# Side-chain substitutions in a nanobody modelled against a PadR family regulator

The target was a PadR family transcriptional regulator from Candidatus Hadarchaeia, possibly a single domain of it: MINGNQKWRANLGREMRRGFLSVLLLWILKKRGEPMYGYEIIQTIAKTTQGQWVPKAGTIYPILRRLESKGFVKSEWSSKSAGPSRRYYRITPEGREAERRILLEWKRHMSGFRDFLHDLLEVD

The starting binder was a nanobody (VHH): QVQLVESGGGLVQAGGSLRLSCAASERTLSDYSMGWFRQAPGKEREFVAAIIWERGSTDYADSVKGRFTISRDNNKNTISLQMNSLKPEDTAVYYCAATEGPEPLRPAALYDHWGQGTQVTVSS

Predicted structure:
Amino acid sequence: MINGNQKWRANLGREMRRGFLSVLLLWILKKRGEPMYGYEIIQTIAKTTQGQWVPKAGTIYPILRRLESKGFVKSEWSSKSAGPSRRYYRITPEGREAERRILLEWKRHMSGFRDFLHDLLEVD
Amino acid sequence: QVQLVESGGGLVQAGGSLRLSCAASERTLSDYSMGWFRQAPGKEREFVAAIIWERGSTDYADSVKGRFTISRDNNKNTISLQMNSLKPEDTAVYYCAATEGPEPLRPAALYDHWGQGTQVTVSS
């Protein structure tokens, strides 16, 4: 029962990360302009955060699957090199539009949140 | 929640063989990559082998190629590691690991789920 409050806070944190990661993944795929396999995506996140965060595969792949089920990402198997076949992901036109709309919503909310904080902090 | 239980460890003479098994509690592993890692005293955990459940594609550390074979059994939700031509330097605790994803992953930090390990000792 003590775990109930910790579980609730952990669940909220995971939900917020998943939302942020969905947009981050779409942005990465959009910026790349070419298909990426999952490990490349993980490495790109690590590089973008300057090593501060290296996500686990179990964090990234469920989000990629969810984005694909919504039609925002498409994937296919490809043997582009002498290694094993890899599943490559690319953003779709619907994904580009979804990413744009979400970023606009974030921008709108952040602007309002910044104004709210300004009012609360009583700047001297 | 995936729970992993290793078995099959023990003491074996150099040149001998041993087969490790790892049972997974999850009934559907089609989205998973699973693997074996090992850790000798005073050393960091190192990659041994991995397999993609869906396609059966494998990857091996150079130090075990040709001697170790990873395999999966869809009916039993298990992976196995057949270890032949064992050497004293193969002595370690062997860990089963699993994570979602369509590719074999070498970095241990990317795996979400771990067994408790099974000891393999190769005597000279």
């Amino acid at each position: 029962m003590i775990n109930g409050n910790q579980k609730w806070r952990a669940n909220l944190g995971r939900e917020m990360r998943r939302g942020f990661l969905s947009v981050l993944l779409l942005w990465i795929l959009k910026k790349r302009g070419e298909p990426m396999y999952g490990y490349e995506i993980i490495q790109t996140i690590a590089k973008t955060t300057q090593g501060q965060w290296v996500p686990k595969a179990g964090t990234i792949y469920p989000i990629l699957r969810r984005l694909e089920s919504k039609g925002f990402v498409k994937s296919e198997w490809s043997s582009k090199s002498a290694g094993p076949s890899r599943r490559y992901y690319r953003i779709t036109p619907e994904g580009r539009e979804a990413e744009r709309r979400i970023l606009l919503e974030w921008k709108r909310h952040m602007s309002g949140f910044r104004d709210f904080l300004h009012d609360l902090l009583e700047v001297d | 929640q995936v729970q992993l239980v290793e078995s099959g460890g023990g003491l074996v003479q150099a040149g001998g063989s041993l087969r490790l098994s790892c049972a997974a509690s999850e009934r559907t592993l089609s989205d998973y990559s699973m693997g074996w890692f090992r850790q000798a005293p005073g050393k960091e955990r190192e990659f041994v082998a991995a397999i993609i459940w869906e396609r059966g594609s494998t990857d091996y550390a150079d130090s075990v190629k040709g001697r170790f074979t990873i395999s999966r059994d869809n009916n039993k939700n298990t992976i196995s590691l057949q270890m032949n031509s064992l050497k004293p330097e193969d002595t370690a605790v062997y860990y089963c690991a699993a994570t979602e994803g369509p590719e074999p992953l070498r970095p241990a930090a990317l795996y979400d789920h771990w067994g408790q390990g099974t000891q393999v000792t190769v005597s000279s």

The site comprised the target's helical residues Tyr39, Ala57, Gly58, Tyr61, Pro62 and Arg65, strand residues Trp77 and Arg87, and loop residues including Lys56 and Pro84 to Arg86. The binder approached it mainly through CDR3. Numbering is sequential along each chain rather than by an antibody scheme.

All structures and binding effects here were predicted, not measured, and may be mistaken. Each variant was compared with its parent, the best design up to that point.

## 1. Glu100 to Asp and Tyr111 to Ser

In the binder's CDR3, Glu100 formed a salt bridge with target Arg65, and the backbone of Tyr111 hydrogen-bonded to target Lys56. The variant came out behind in the prediction. It had no reliable placement, and neither shortened side chain could be blamed individually.

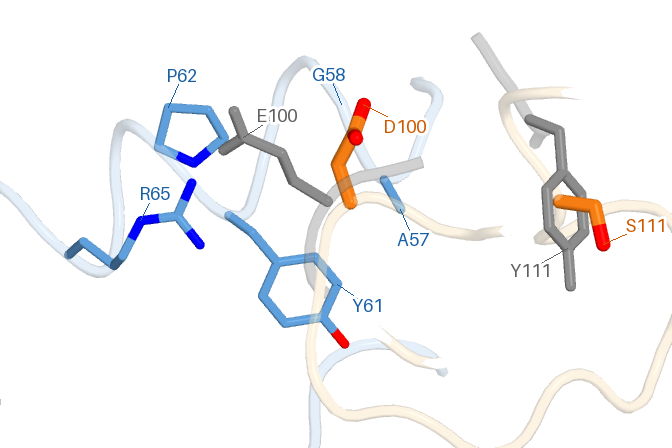
Binder Glu100 to Asp and Tyr111 to Ser near target Pro62 and Arg65, with old side chains gray, new ones orange and target residues blue. Throughout, dashed lines are the polar contacts of just the one model drawn; a bond that most other predictions lack is treated as absent in the text.

## 2. Arg55 to Val and Gly101 to Phe

Arg55 in CDR2 rested against target Trp77, while Gly101 in CDR3 grazed target Tyr61. This pair also fell behind. Its binding geometry was uncertain; valine may have lacked reach, or phenylalanine may have crowded the loop.

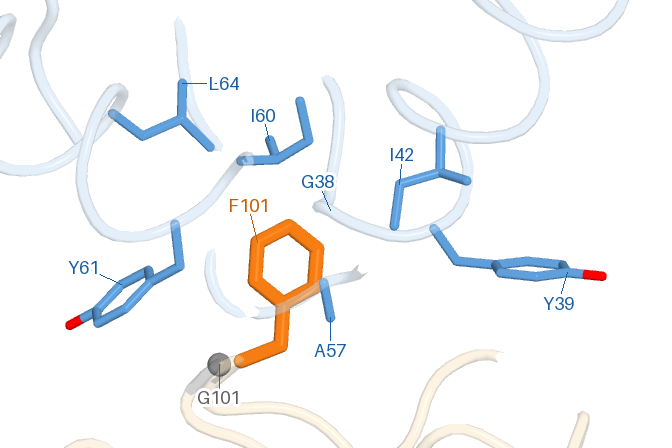
Binder Gly101 to Phe near target Tyr39, Ile42 and Tyr61.

## 3. Leu110 to Gln

Leu110 in CDR3 lay against target Tyr39 and shared a backbone hydrogen bond with target Ala57. Glutamine came out ahead in the prediction and entered the parent.

It still met Tyr39, added packing against Lys56, and hydrogen-bonded to the target backbone at Pro55 and Ala57. Its amide probably suited this exposed main chain, which leucine's side chain cannot hydrogen-bond to. Elsewhere, binder Ile52, Glu54 and Pro104 engaged target Trp77, Arg87 and Pro84 respectively, while binder Thr99 and Ala109 lost contacts.

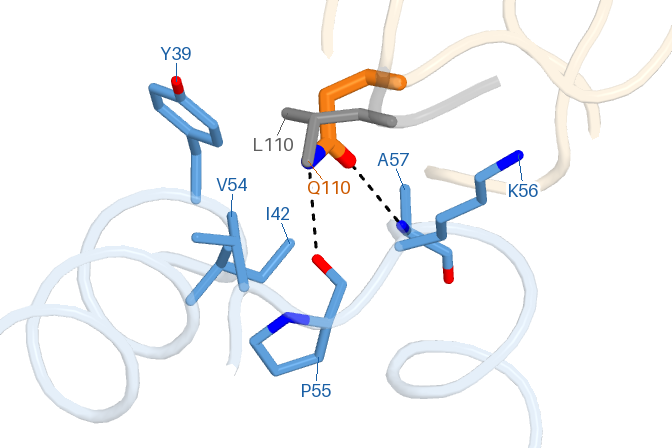
Binder Leu110 to Gln near target Tyr39, Pro55, Lys56 and Ala57.

## 4. Leu105 to Lys and Gln110 to Tyr

Both original CDR3 residues touched target Tyr39, and Gln110 also bonded to the target backbone. The prediction put this variant far behind. No dependable pose emerged; losing the amide and placing a charge at a nonpolar contact were both plausible causes.

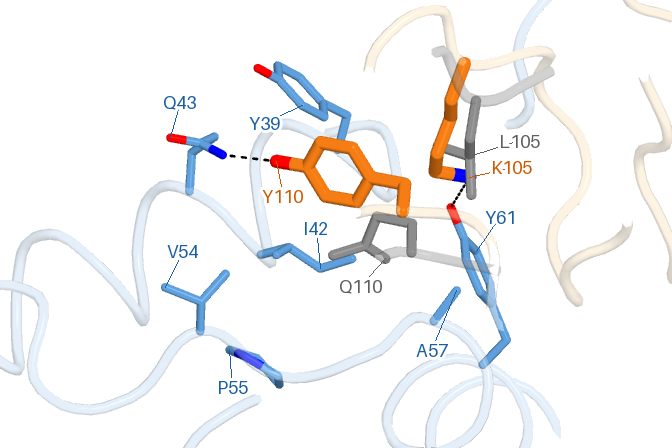
Binder Leu105 to Lys and Gln110 to Tyr near target Tyr39, Pro55 and Ala57.

## 5. Gln110 to Tyr and Asp112 to Ser

Gln110 packed against target Lys56, with which Asp112, also in CDR3, formed a salt bridge. The variant finished behind its parent. Its placement was unresolved, perhaps because both partners of that lysine had been replaced.

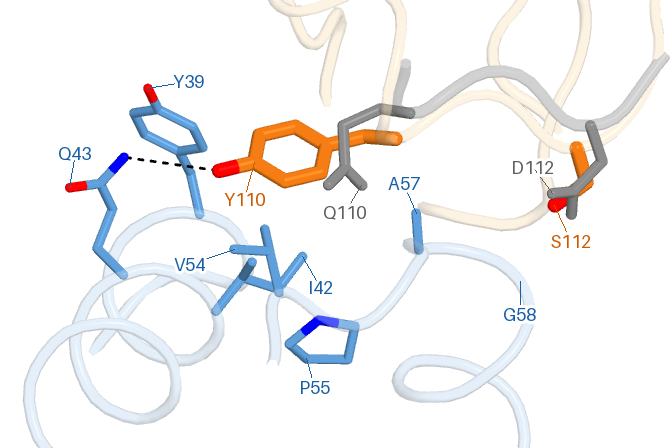
Binder Gln110 to Tyr and Asp112 to Ser near target Tyr39, Ala57 and Gly58.

## 6. Ala109 to Ser and Gln110 to Leu

Ala109 in CDR3 only brushed target Lys56, beside Gln110's bonds to Pro55 and Ala57. The combination came out behind.

Ser109 gained a backbone hydrogen bond to Lys56, but the Pro55 bond disappeared, as did the contacts acquired by binder Ile52, Glu54 and Pro104. This return toward the starting interface suggested that glutamine influenced how the whole binder sat.

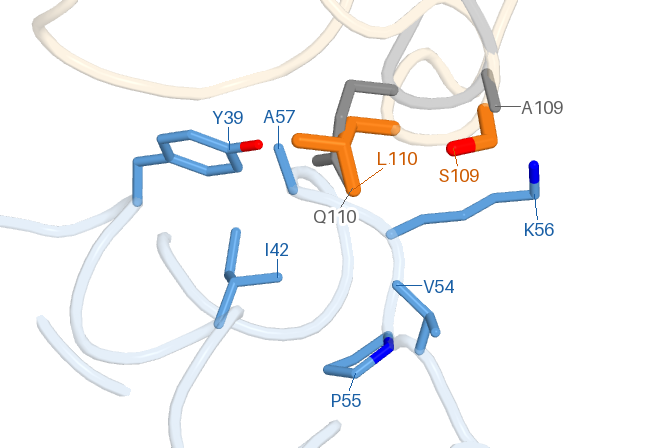
Binder Ala109 to Ser and Gln110 to Leu near target Pro55, Lys56 and Ala57.

## 7. Asp31 to Ser and Arg55 to Lys

Asp31 in CDR1 made a salt bridge with target Arg65, and Arg55 lay on target Trp77. The prediction was about level, so the parent was retained.

Ser31 scarcely reached Arg65, whereas Lys55 kept the Trp77 contact and binder Glu54 joined it. The salt bridge seemed dispensable, and lysine's long chain apparently stood in for arginine's.

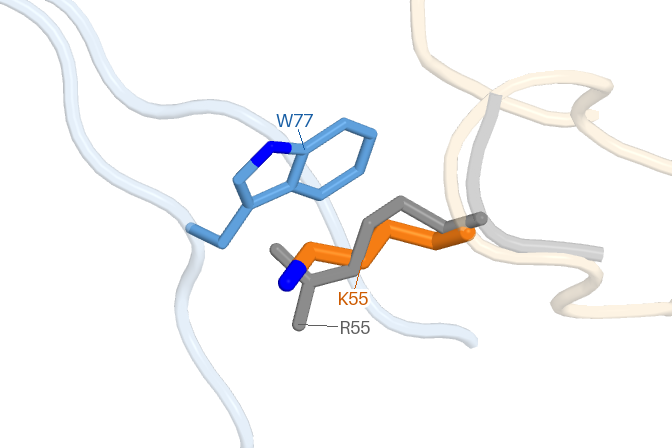
Binder Arg55 to Lys beside target Trp77.

## 8. Glu100 to Arg

Glu100 packed against target Pro62 and paired with target Arg65. Reversing its charge left the prediction essentially unchanged, and the parent stayed.

Arg100 merely skimmed the target helix, and binder Asp31 lost its packing against Arg65. The Glu100 salt bridge therefore appeared to contribute little, possibly because water competes with exposed ion pairs.

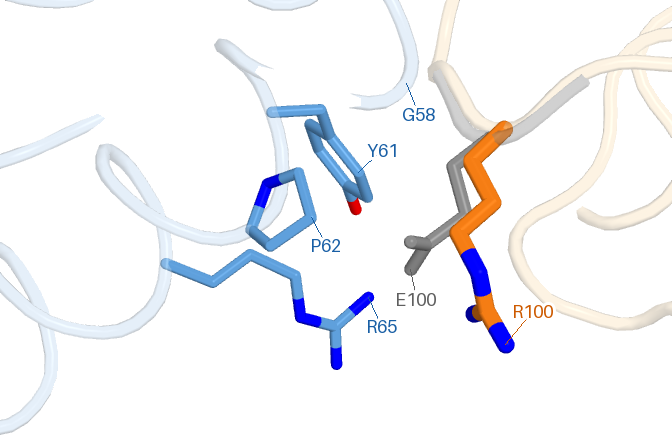
Binder Glu100 to Arg near target Tyr61, Pro62 and Arg65.

## 9. Pro104 to Gly and Gln110 to Phe

Pro104 in CDR3 touched target Pro84, while Gln110 held the target backbone at Pro55 and Ala57. This variant came out far behind in the prediction. It lacked a credible pose; glycine may have loosened the loop while phenylalanine removed the amide's bonds.

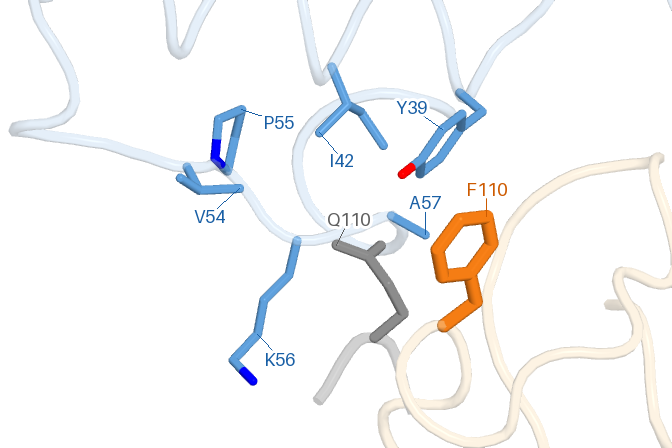
Binder Gln110 to Phe near target Tyr39, Pro55 and Ala57.

## 10. Leu105 to Phe and Gln110 to Phe

Leu105 and Gln110 both leaned on target Tyr39. With rings in their places, the variant fell behind.

Both phenylalanines met Tyr39, and Phe110 reached target Ile42, but its predecessor's hydrogen bonds were gone, along with the salt bridge from binder Asp112 to target Lys56. Nonpolar packing apparently did not repay these polar losses.

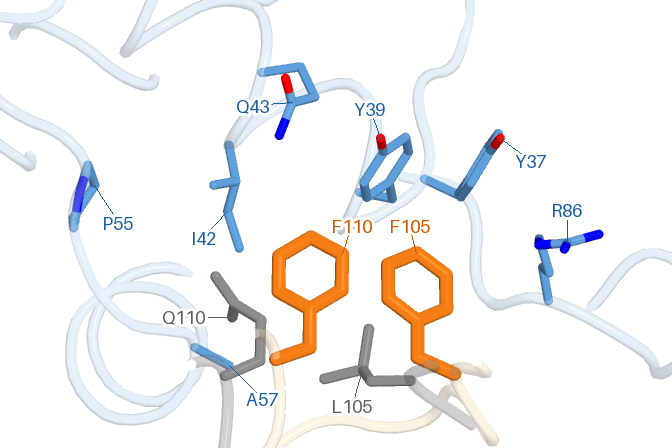
Binder Leu105 to Phe and Gln110 to Phe near target Tyr39 and Ile42.

## 11. Gln110 to Trp

Gln110, which touched target Tyr39 and the Pro55 to Ala57 segment, was replaced alone. Tryptophan left the design far behind. No convincing complex was modelled, consistent with a large, rigid ring fitting poorly where a flexible amide had reached the backbone.

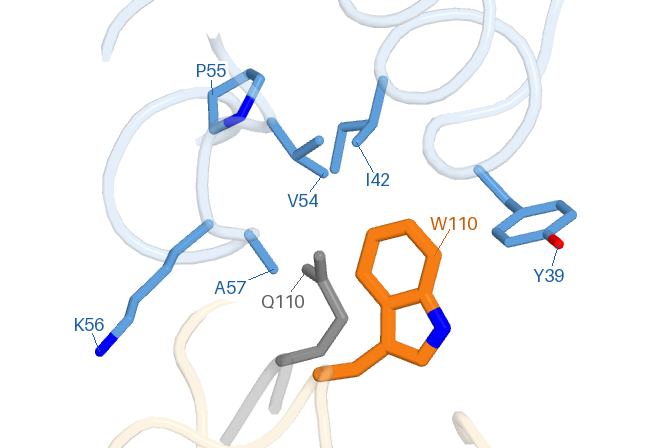
Binder Gln110 to Trp near target Tyr39, Pro55, Lys56 and Ala57.

## 12. Ser57 to Ala and Leu105 to Asn

Binder Ser57 in CDR2 grazed target Ser85, and Leu105 rested on target Tyr39. The prediction placed the variant behind.

Neither new residue held a consistent contact. Binder Arg106 moved against Tyr39, but the salt bridges from binder Glu103 to target Arg86 and Asp112 to target Lys56 were lost. Removing leucine's nonpolar surface may have let CDR3 shift.

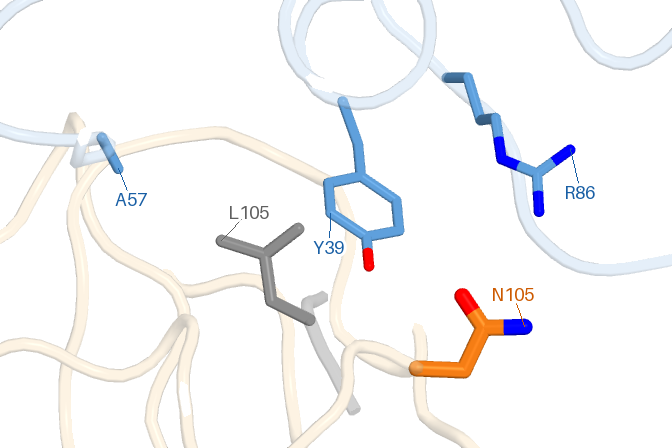
Binder Leu105 to Asn near target Tyr39 and Arg86.

## 13. Ser57 to Phe and Pro102 to Ala

Ser57 made only glancing contact with target Ser85, while Pro102 in CDR3 packed against target Tyr61, Trp77 and Arg87. The variant came out ahead, and both substitutions were carried forward.

Phe57 packed against Trp77 and Ser85. Ala102 stayed against Tyr61 and Arg87 and formed a main-chain hydrogen bond with the latter. Unlike proline, alanine has a backbone NH to donate, and phenylalanine offers a broad face to tryptophan; either could have explained the gain.

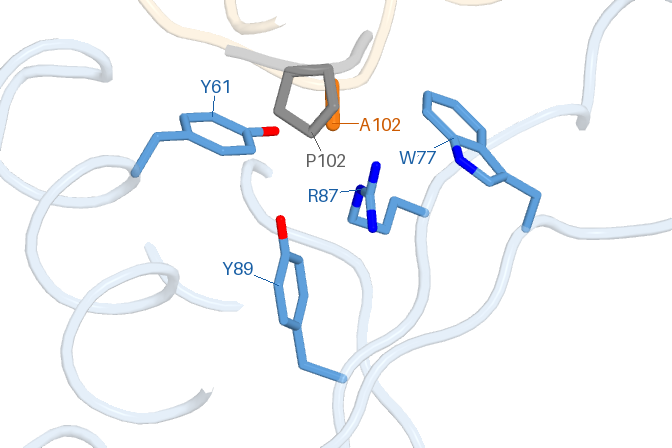
Binder Pro102 to Ala near target Tyr61, Trp77 and Arg87.

## 14. Leu105 to Gly and Ala109 to Ser

Leu105 lay against target Tyr39, and Ala109 lightly touched target Lys56. The pair trailed far behind in the prediction. The pose became uncertain, plausibly through lost packing and added flexibility at 105, although serine's share was not isolated.

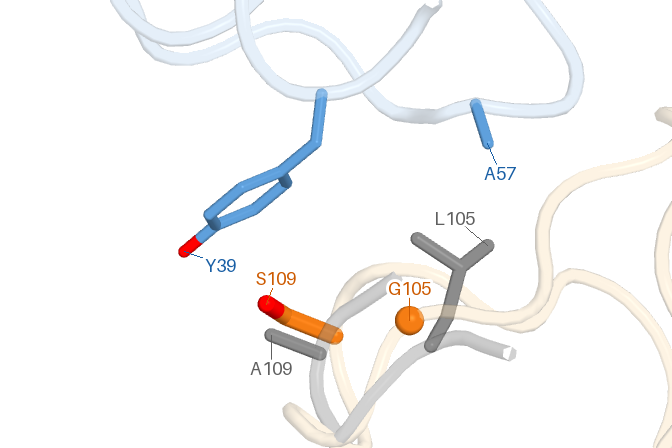
Binder Leu105 to Gly and Ala109 to Ser near target Tyr39 and Ala57.

## 15. Arg55 to Met and Ala109 to Tyr

Arg55 contacted target Trp77, and Ala109 sat at the edge of target Lys56. The variant came out behind. Met55 preserved the Trp77 packing and Tyr109 added a hydrogen bond to target Tyr39, so the contacts did not explain the decline.

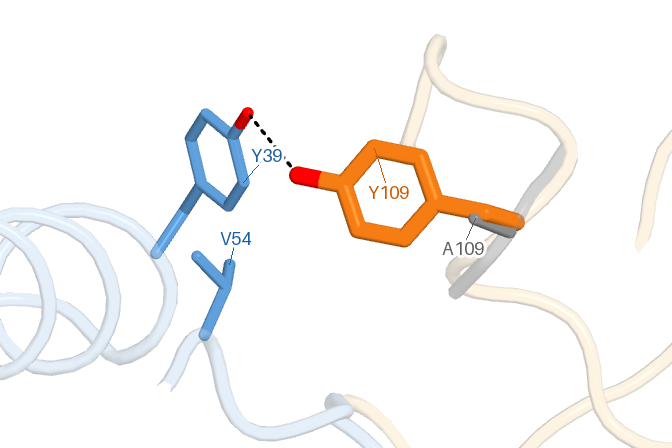
Binder Ala109 to Tyr near target Tyr39 and Val54.

## 16. Pro104 to Thr and Arg106 to Leu

In this parent's CDR3, Pro104 just reached target Ser85, and Arg106 had no persistent target contact. The prediction put the variant ahead, and both substitutions were kept.

Thr104 hydrogen-bonded to the Ser85 backbone through both its main chain and its hydroxyl. Leu106 settled against target Tyr39, while binder Leu105 moved from that ring to target Pro84. The loop seemed to match both surfaces better, though neither substitution was tested alone.

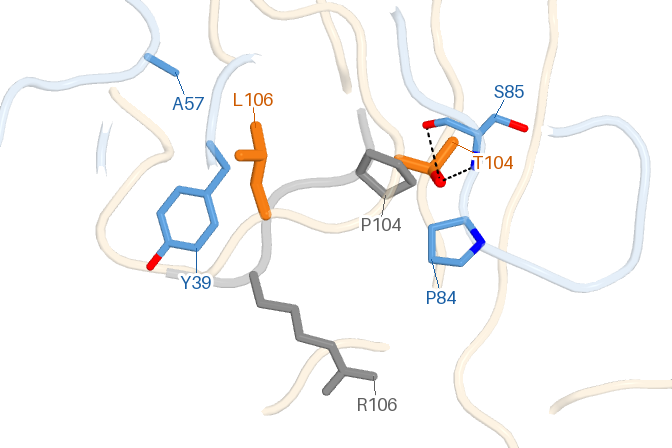
Binder Pro104 to Thr and Arg106 to Leu near target Tyr39, Pro84 and Ser85.

## The resulting design and the preferences of the site

Variant 16 was the best overall: QVQLVESGGGLVQAGGSLRLSCAASERTLSDYSMGWFRQAPGKEREFVAAIIWERGFTDYADSVKGRFTISRDNNKNTISLQMNSLKPEDTAVYYCAATEGAETLLPAAQYDHWGQGTQVTVSS

It carried Phe57, Ala102, Thr104, Leu106 and Gln110 and came out far ahead of the start in the prediction, with moderate confidence in its interface.

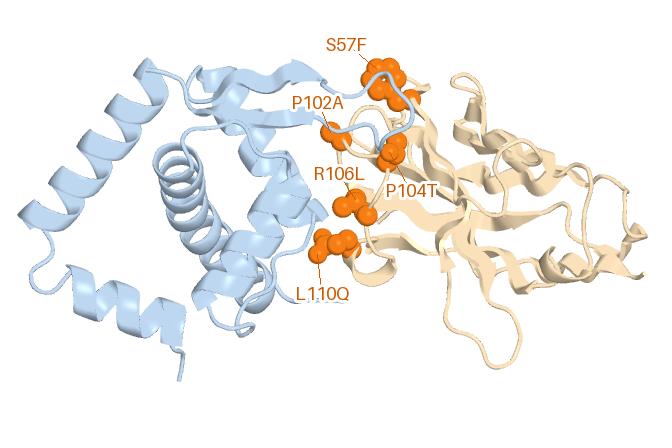
The final complex, with the target pale blue, the binder pale orange and side chains differing from the start as orange spheres.

The predictions favored hydrogen bonds to the target's backbone: glutamine at binder position 110 for Pro55 and Ala57, the only gain traced to a single substitution, and, less certainly, alanine at 102 for Arg87 and threonine at 104 for Ser85. They also favored covering target Tyr39 and Pro84 with leucines at 106 and 105, and target Trp77 with phenylalanine at 57 beside Ile52 and a long, basic residue at 55.

Binder Glu103, never varied, engaged target Tyr39, Tyr61 and Arg86, while Glu54 and Asp112 paired with target Arg87 and Lys56. The salt bridges from positions 31 and 100 to target Arg65 appeared less important. The predictions argued against aromatic residues at 110 and, from paired substitutions only, against replacing Leu105 or Ala109.